A binder for this site on the LRAT domain-containing protein from Tumebacillus algifaecis faces a mixed chemical problem: a largely helical surface sets charged side chains, mostly basic, beside small polar and hydrophobic ones. Every gain or loss in binding described here, like every structure, is a computed prediction that no measurement has checked.

Target sequence: MELTPGDIIFVRGMDEHREARRWTRWLVSWLIAKLTSSPYTHAALYIGGGRIVECDVLMPVTIQWLNKYKHYDVIRVIGASQREREKAVSFCLSKIGAGYDYTAVLAIGLERLLRRPVRWPRGDPKRWFCSELVARAWGLAIEKEERVTPGDLKQILEELERGVG

Starting minibinder, 89 residues: MKKLKLTEKRKELIKEVIDEYLEEKGISKEDITKEEFVEVAKENSYYIQKEADEDSDEFDIDEFYYYPLGNMKELLKLFKKFYKEYIEE

The predicted pose of the binder on its target:
Amino acid sequence: MELTPGDIIFVRGMDEHREARRWTRWLVSWLIAKLTSSPYTHAALYIGGGRIVECDVLMPVTIQWLNKYKHYDVIRVIGASQREREKAVSFCLSKIGAGYDYTAVLAIGLERLLRRPVRWPRGDPKRWFCSELVARAWGLAIEKEERVTPGDLKQILEELERGVG
Amino acid sequence: MKKLKLTEKRKELIKEVIDEYLEEKGISKEDITKEEFVEVAKENSYYIQKEADEDSDEFDIDEFYYYPLGNMKELLKLFKKFYKEYIEE
């Protein structure tokens, strides 16, 4: 599929780290995949020209080359206008330099492990985690303060596709 | 490199994105704060620049990326100034 700005990149972290022989990161990816019931452990937004906007551990929101990843799947938002794709790209670019939201990610992990809501620590509104950034760029969580994992986000997008169809 | 200006076209696009935000939030024009106005305009700055440049067939992401730190500060100043004009209309 030819990529277009606004497309969403879902990274399969276990495959990435296995191929790169980064076994500690592979184990972290396995844990994320198990806790979220999804092979997708990371998400990013395609902005054209072979580039993505993403954030991750030790990496604030920034532009990266898509080809840093070899194991990913692409979701195109069904029914989105060119205007909506431009606005999603604009949102992500406007957040360049924002820090990664470690406390939100830890809260998500605890919620999934304990199977109950975790109210503290609250996420910093000026910080982002990977799938949250993409969800907000597409307006999927504008009215919610819920934190969506990469697996959650992909499931939401797939459900919207079926609902349209 | 073009000098940053709030042309009439760019002002129209800012009003467009702000009006959409107001409708989405269900708040009136008088209730938007300066901070909200500037943040919404900032979030849409790439969109505004891309749509306002009708003569460009290709938008250079690299120029926008390397430009934001300096241009973003100047752009925010222009948005703050335009907020006052927007509210007084």

Each candidate adds substitutions to the incumbent, the best design so far, and they are carried forward only if it scores above that design.

## Positions 39 and 43

Q: Binder Glu39 and Glu43, in helix 2, form salt bridges with target Lys95, and Glu43 also contacts target Ser90 and Phe91. What do E39D and E43Y do?

A: Predicted binding is greatly reduced, and no reliable pose emerges. Shortening one acid and removing the other may leave Lys95 poorly paired, though their effects cannot be separated.

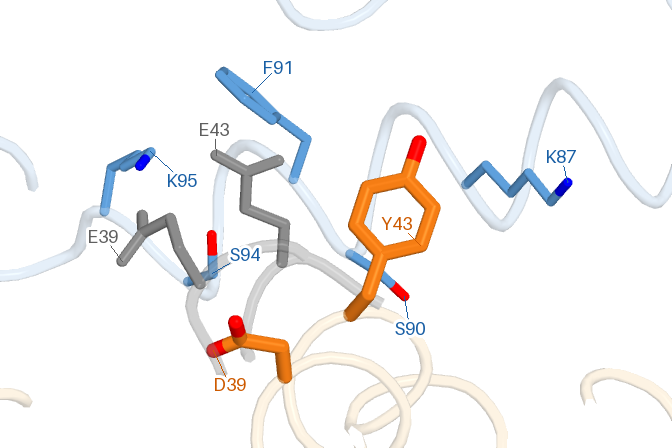
E43Y and E39D, with old side chains gray and new ones orange, beside target Lys87, Ser90, Phe91, Ser94 and Lys95 in blue. Only one of the repeated predictions is pictured each time, with dashes for its possible hydrogen bonds; the text follows the consensus of the predictions, so the two can differ.

## Position 20

Q: In binder helix 1, Glu20 pairs with target Arg83 and Lys87. How does E20K fare?

A: It scores far below the incumbent. The binder cannot be placed with confidence, probably because a positive charge now faces basic neighbours, turning attraction into repulsion.

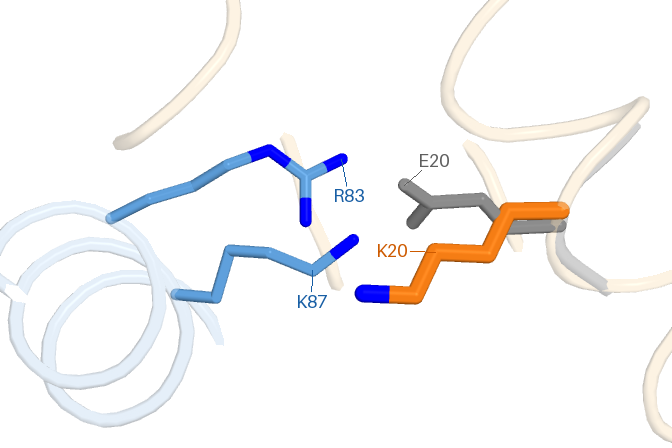
E20K, overlaid on the earlier pose, with target Arg83 and Lys87.

## Positions 44 and 62

Q: Binder Asn44 (helix 2) hydrogen-bonds to target Lys87, while binder Asp62 (helix 3) forms a salt bridge with target Arg51. What follows from N44S and D62Q?

A: Predicted binding is sharply reduced, with no dependable model of the complex. Losing both polar links could be responsible, but neither substitution is tested alone.

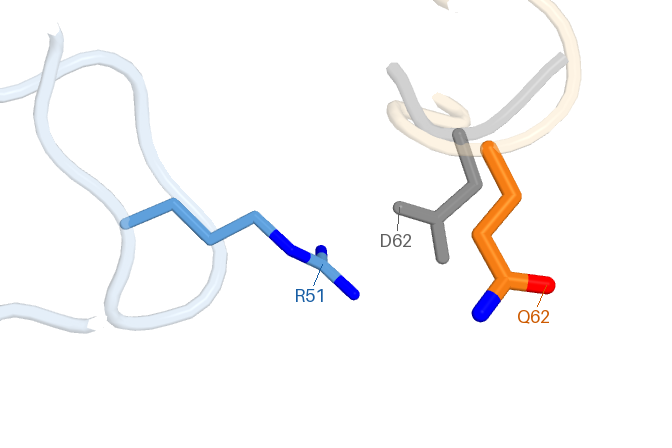
D62Q, overlaid on the earlier pose, with target Arg51.

## Position 69

Q: Leu69, in binder helix 3, has no lasting contact with the target. Does L69F matter?

A: The candidate scores above the incumbent and replaces it. Phe69 makes no consistent target contact either, so the contacts leave this gain unexplained.

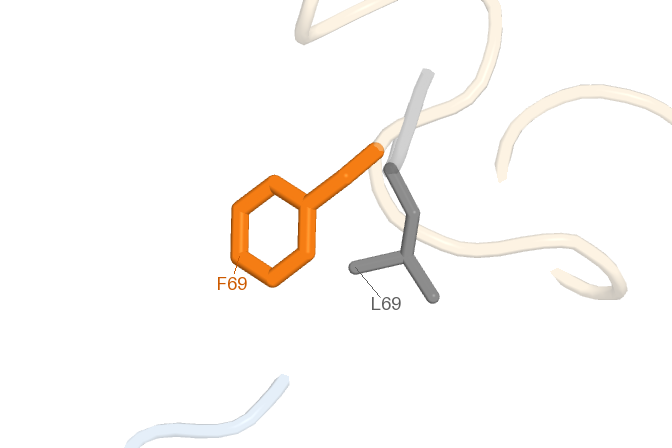
L69F, with no target residue near enough to draw.

## Position 51

Q: Glu51, in binder helix 2, sits near the like-charged target Glu86. What does E51Y bring?

A: Predicted binding is greatly reduced. Tyr51 lies against Glu86 and hydrogen-bonds to it, binder Lys50 gains a salt bridge there, and binder Glu16 settles against target Arg83. Binder Asn44 loses its bond to target Lys87, but these mostly attractive changes do not explain the drop.

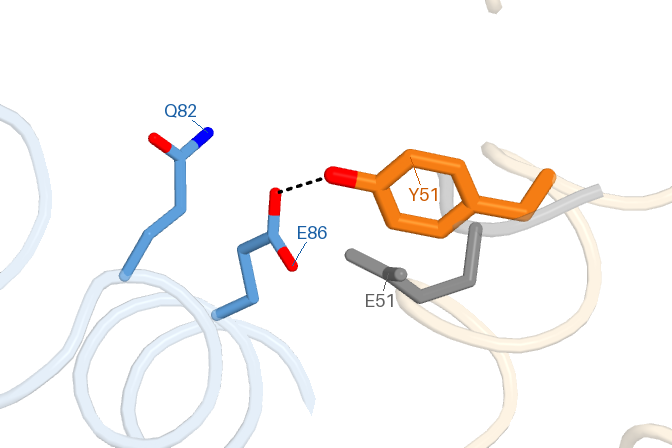
E51Y with target Gln82 and Glu86.

## Positions 51 and 74

Q: What if E51Y, again removing the acid near target Glu86, comes with E74K at a helix 3 position lacking regular target contact?

A: The pair scores below the incumbent. Binder Tyr51 and Lys50 engage Glu86 as before, and Asn44 again loses its bond. Lys74 seems to soften the penalty, although it holds no target residue.

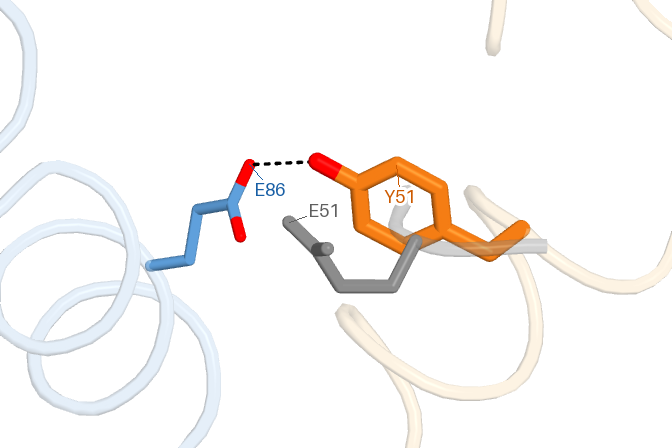
E51Y with target Glu86.

## Positions 17, 44 and 51

Q: Binder Val17 (helix 1) grazes target Lys87, binder Asn44 bonds to that lysine, and binder Glu51 neighbours target Glu86. How do V17G, N44K and E51D perform?

A: They score far below the incumbent and yield no trustworthy pose. Glycine may loosen helix 1, and the new lysine may repel Lys87, but no single cause is isolated.

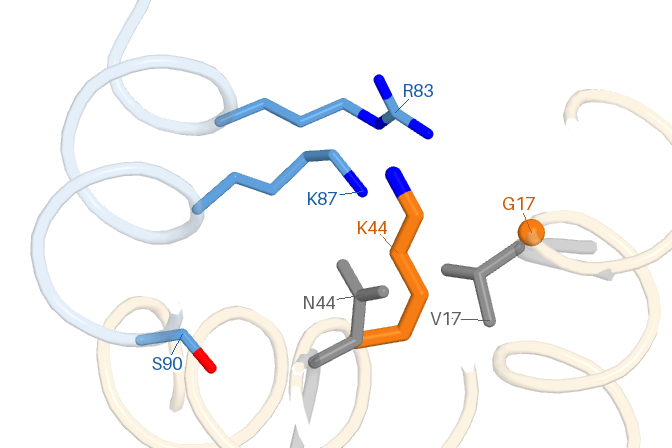
N44K and V17G, overlaid on the earlier pose, with target Arg83, Lys87 and Ser90.

## Positions 10 and 68

Q: Neither binder Arg10 (helix 1) nor Pro68 (helix 3) consistently touches the target. What comes of R10M and P68Y?

A: Predicted binding is improved, and both join L69F in the incumbent. Tyr68 hydrogen-bonds to the backbone of target Ser94, and binder Phe69 now meets target Ile96, while binder Asn44 releases target Lys87. Replacing proline may steady helix 3 as well as extend its reach, though Met10 could also contribute.

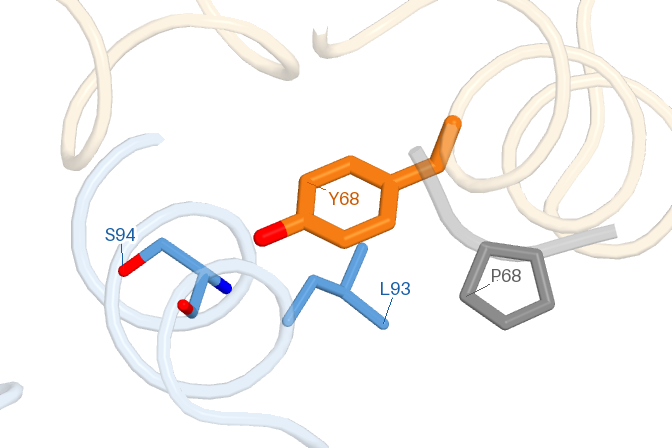
P68Y, with the old binder overlaid on the new pose, beside target Leu93 and Ser94.

## Position 43

Q: Binder Glu43 has backbone hydrogen bonds with target Ser90 and Phe91, rests against Phe91 and Lys95, and pairs with that lysine's charge. What is the effect of E43L?

A: Predicted binding is greatly reduced, leaving no credible pose. Leucine offers hydrophobic bulk but no charge, which suggests that the salt bridge matters.

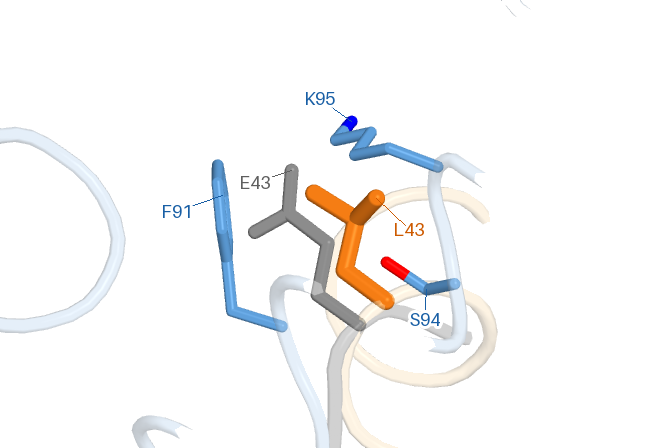
E43L, overlaid on the earlier pose, with target Phe91, Ser94 and Lys95.

## Positions 56 and 62

Q: Binder Ser56 lies in a loop without a regular target partner, whereas binder Asp62 pairs with target Arg51. Where do S56N and D62N leave the design?

A: Predicted binding is essentially unchanged, and the incumbent stays. The salt bridge disappears, as does the contact of binder Ile61 with target Ile47, so both appear dispensable here.

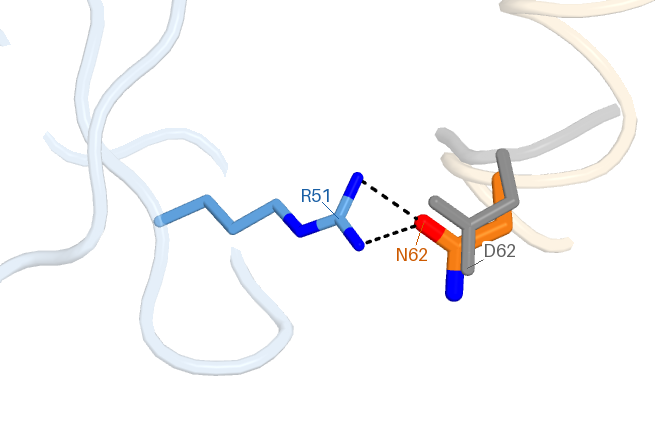
D62N with target Arg51.

## Position 41

Q: Ala41, in binder helix 2, makes no sustained target contact. What happens with A41L?

A: The candidate scores below the incumbent. Leu41 finds no target partner, and although binder Phe64 reaches target Ile96, binder Ser45, Ile61 and Asp62 lose links to target Ser90, Ile47 and Arg51, respectively. The extra bulk may shift the binder's helices.

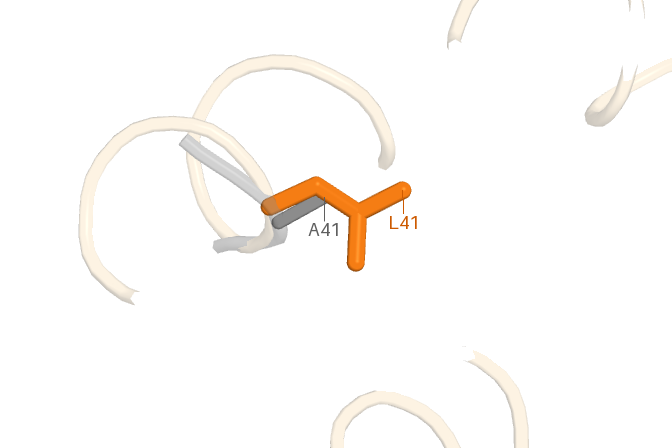
A41L, with no target residue near enough to draw.

## Positions 32, 51 and 62

Q: Binder Ile32 is a loop residue without persistent target contact, while binder Glu51 and Asp62 face target Glu86 and Arg51. How do I32L, E51Y and D62N combine?

A: Predicted binding is reduced. Tyr51 leans on Glu86 without a hydrogen bond, and Asn62 only brushes Arg51. Its earlier showing makes E51Y a plausible cause, though this candidate cannot establish that.

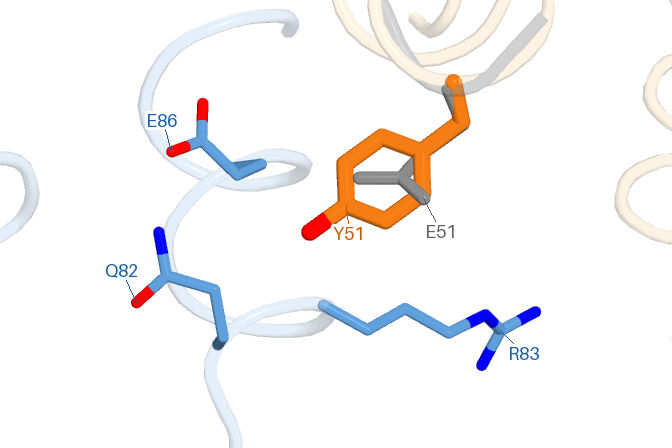
E51Y with target Gln82, Arg83 and Glu86.

## Position 43 again

Q: The side chain of binder Glu43 lies along target Phe91 and pairs with target Lys95. What does the small, polar substitution E43S do?

A: It scores far below the incumbent. Ser43 keeps the backbone hydrogen bonds with target Ser90 and Phe91 but loses the packing and salt bridge. Taken with leucine and tyrosine, this suggests that the position needs glutamate's combination of reach and charge.

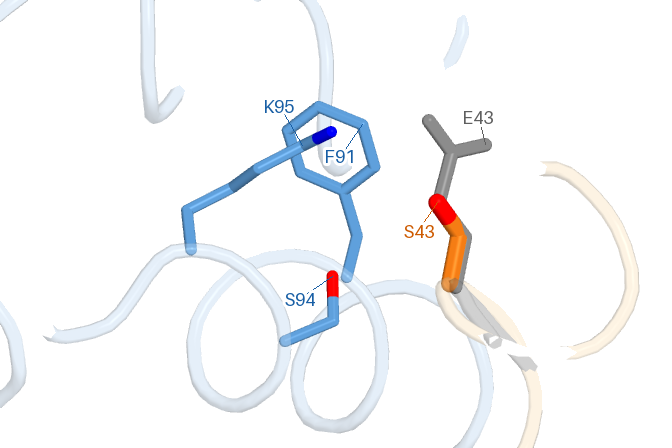
E43S with target Phe91, Ser94 and Lys95.

## Positions 46 and 61

Q: Binder Tyr46 (helix 2) covers target Val89, Ser90 and Leu93, and binder Ile61 (helix 3) touches target Ile47 and Leu93. What results from Y46N and I61L?

A: Predicted binding is sharply reduced. Asn46 retains a backbone hydrogen bond to Ser90 and contact with Ser90 and Leu93, but loses Val89. Leu61 trades its hydrophobic partners for target Arg51. Poorer coverage of the nonpolar patch, through either substitution or both, is the likely reason.

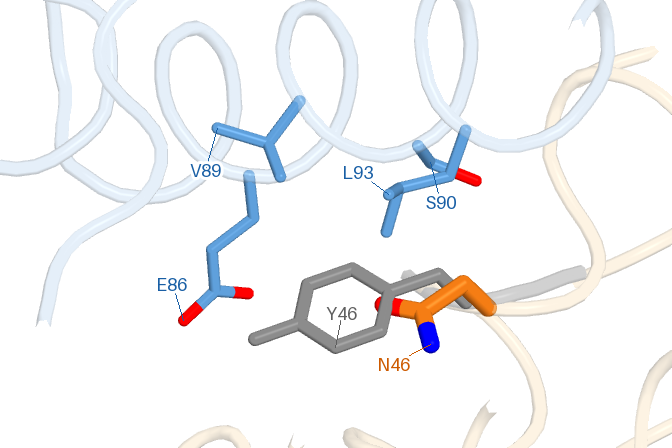
Y46N with target Glu86, Val89, Ser90 and Leu93.

## Positions 51 and 64

Q: Binder Glu51 neighbours target Glu86, and binder Phe64 (helix 3) rests on target Leu93. How does E51Y fare alongside F64I?

A: This candidate scores far below the incumbent. Tyr51 touches and hydrogen-bonds to Glu86, and binder Ile64 and Tyr68 both meet Leu93. Binder Tyr47 leaves Glu86, and the salt bridge to target Arg51 is lost. Since E51Y alone is costly in an earlier incumbent, the part played by F64I is uncertain.

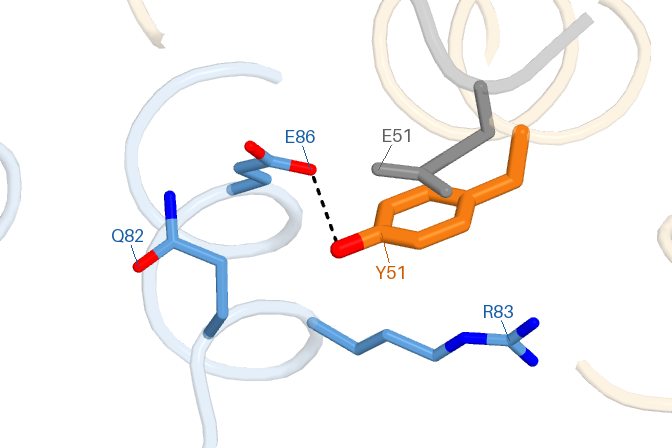
E51Y with target Gln82, Arg83 and Glu86.

## Position 62

Q: Binder Asp62 forms a salt bridge with target Arg51. Does lengthening the acid through D62E make a difference?

A: It scores about level with the incumbent and is not kept. Glu62 preserves the bridge and adds packing against Arg51, consistent with this pairing contributing little.

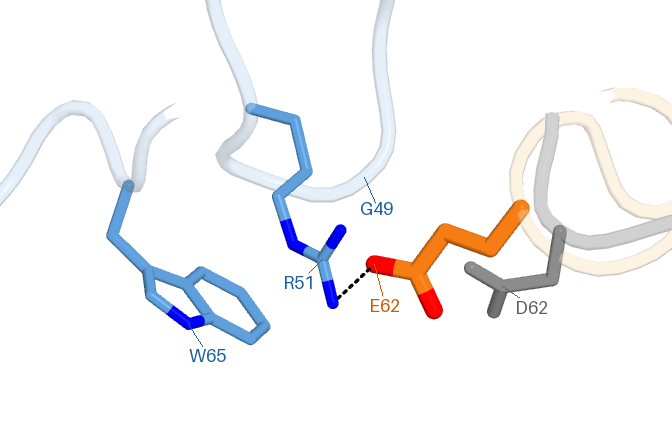
D62E with target Gly49, Arg51 and Trp65.

## Positions 70, 75 and 76

Q: Gly70, Leu75 and Leu76, in binder helix 3, all lack stable target contacts. What do G70Q, L75I and L76I produce?

A: Predicted binding is improved, and the candidate becomes the incumbent. None of the new residues consistently meets the target, so contacts offer no explanation. Replacing flexible glycine may stabilize the helix, but the isoleucines could matter too.

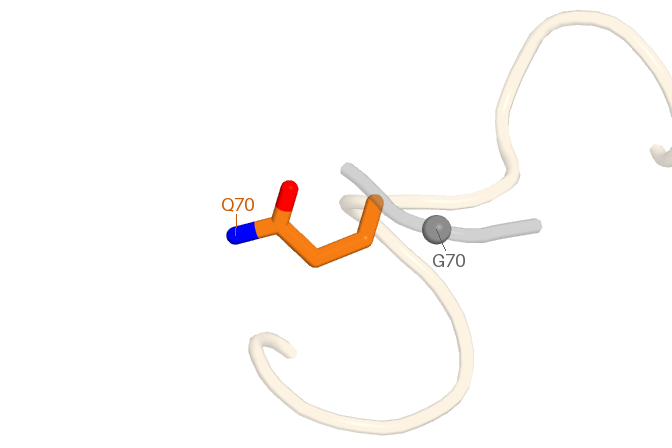
G70Q, with no target residue near enough to draw.

## The resulting design

The best design carries R10M, P68Y, L69F, G70Q, L75I and L76I. It scores far above the start, with a confidently predicted interface.

Final sequence: MKKLKLTEKMKELIKEVIDEYLEEKGISKEDITKEEFVEVAKENSYYIQKEADEDSDEFDIDEFYYYYFQNMKEIIKLFKKFYKEYIEE

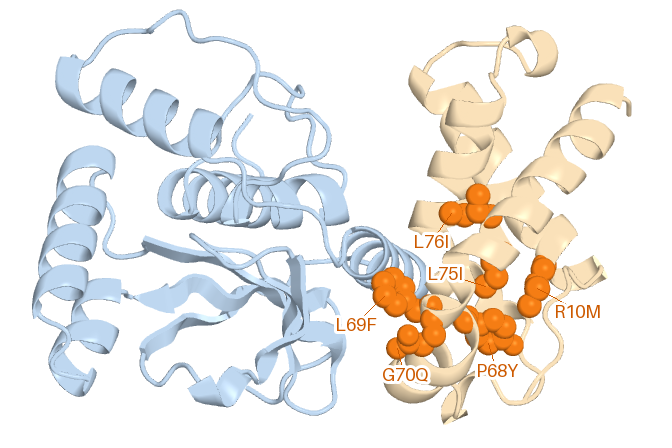
The whole final complex, with the target pale blue, the binder pale orange and side chains that differ from the start as orange spheres.

## What this target wants

The predictions favor acids opposite the basic residues of the target's helical face: binder Glu16 and Glu20 at target Arg83, Glu20 also at Lys87, and binder Glu39 and Glu43 at target Lys95. Single substitutions support Glu20 and Glu43 most directly.

They also favor large aromatic and hydrophobic side chains alongside these charges. Binder Tyr46 and Tyr47 cover the helix around target Ser90, which accepts or donates hydrogen bonds involving the binder's backbone. Binder Ile61, Phe64, Tyr65 and Phe69 together cover target Ile47, Ile63, Leu93 and Ile96. A helix 3 without its proline and glycine appears preferable, although both replacements come with other substitutions. Binder position 62 is more forgiving, accepting aspartate, glutamate or asparagine.

The predictions argue against a positive charge at binder position 20, a neutral residue at 43, added bulk at 41, and changing Tyr46 and Ile61 together in a way that uncovers the hydrophobic patch. Tyrosine at binder position 51 also scores below the incumbent in every candidate that carries it, however appealing its new contacts look.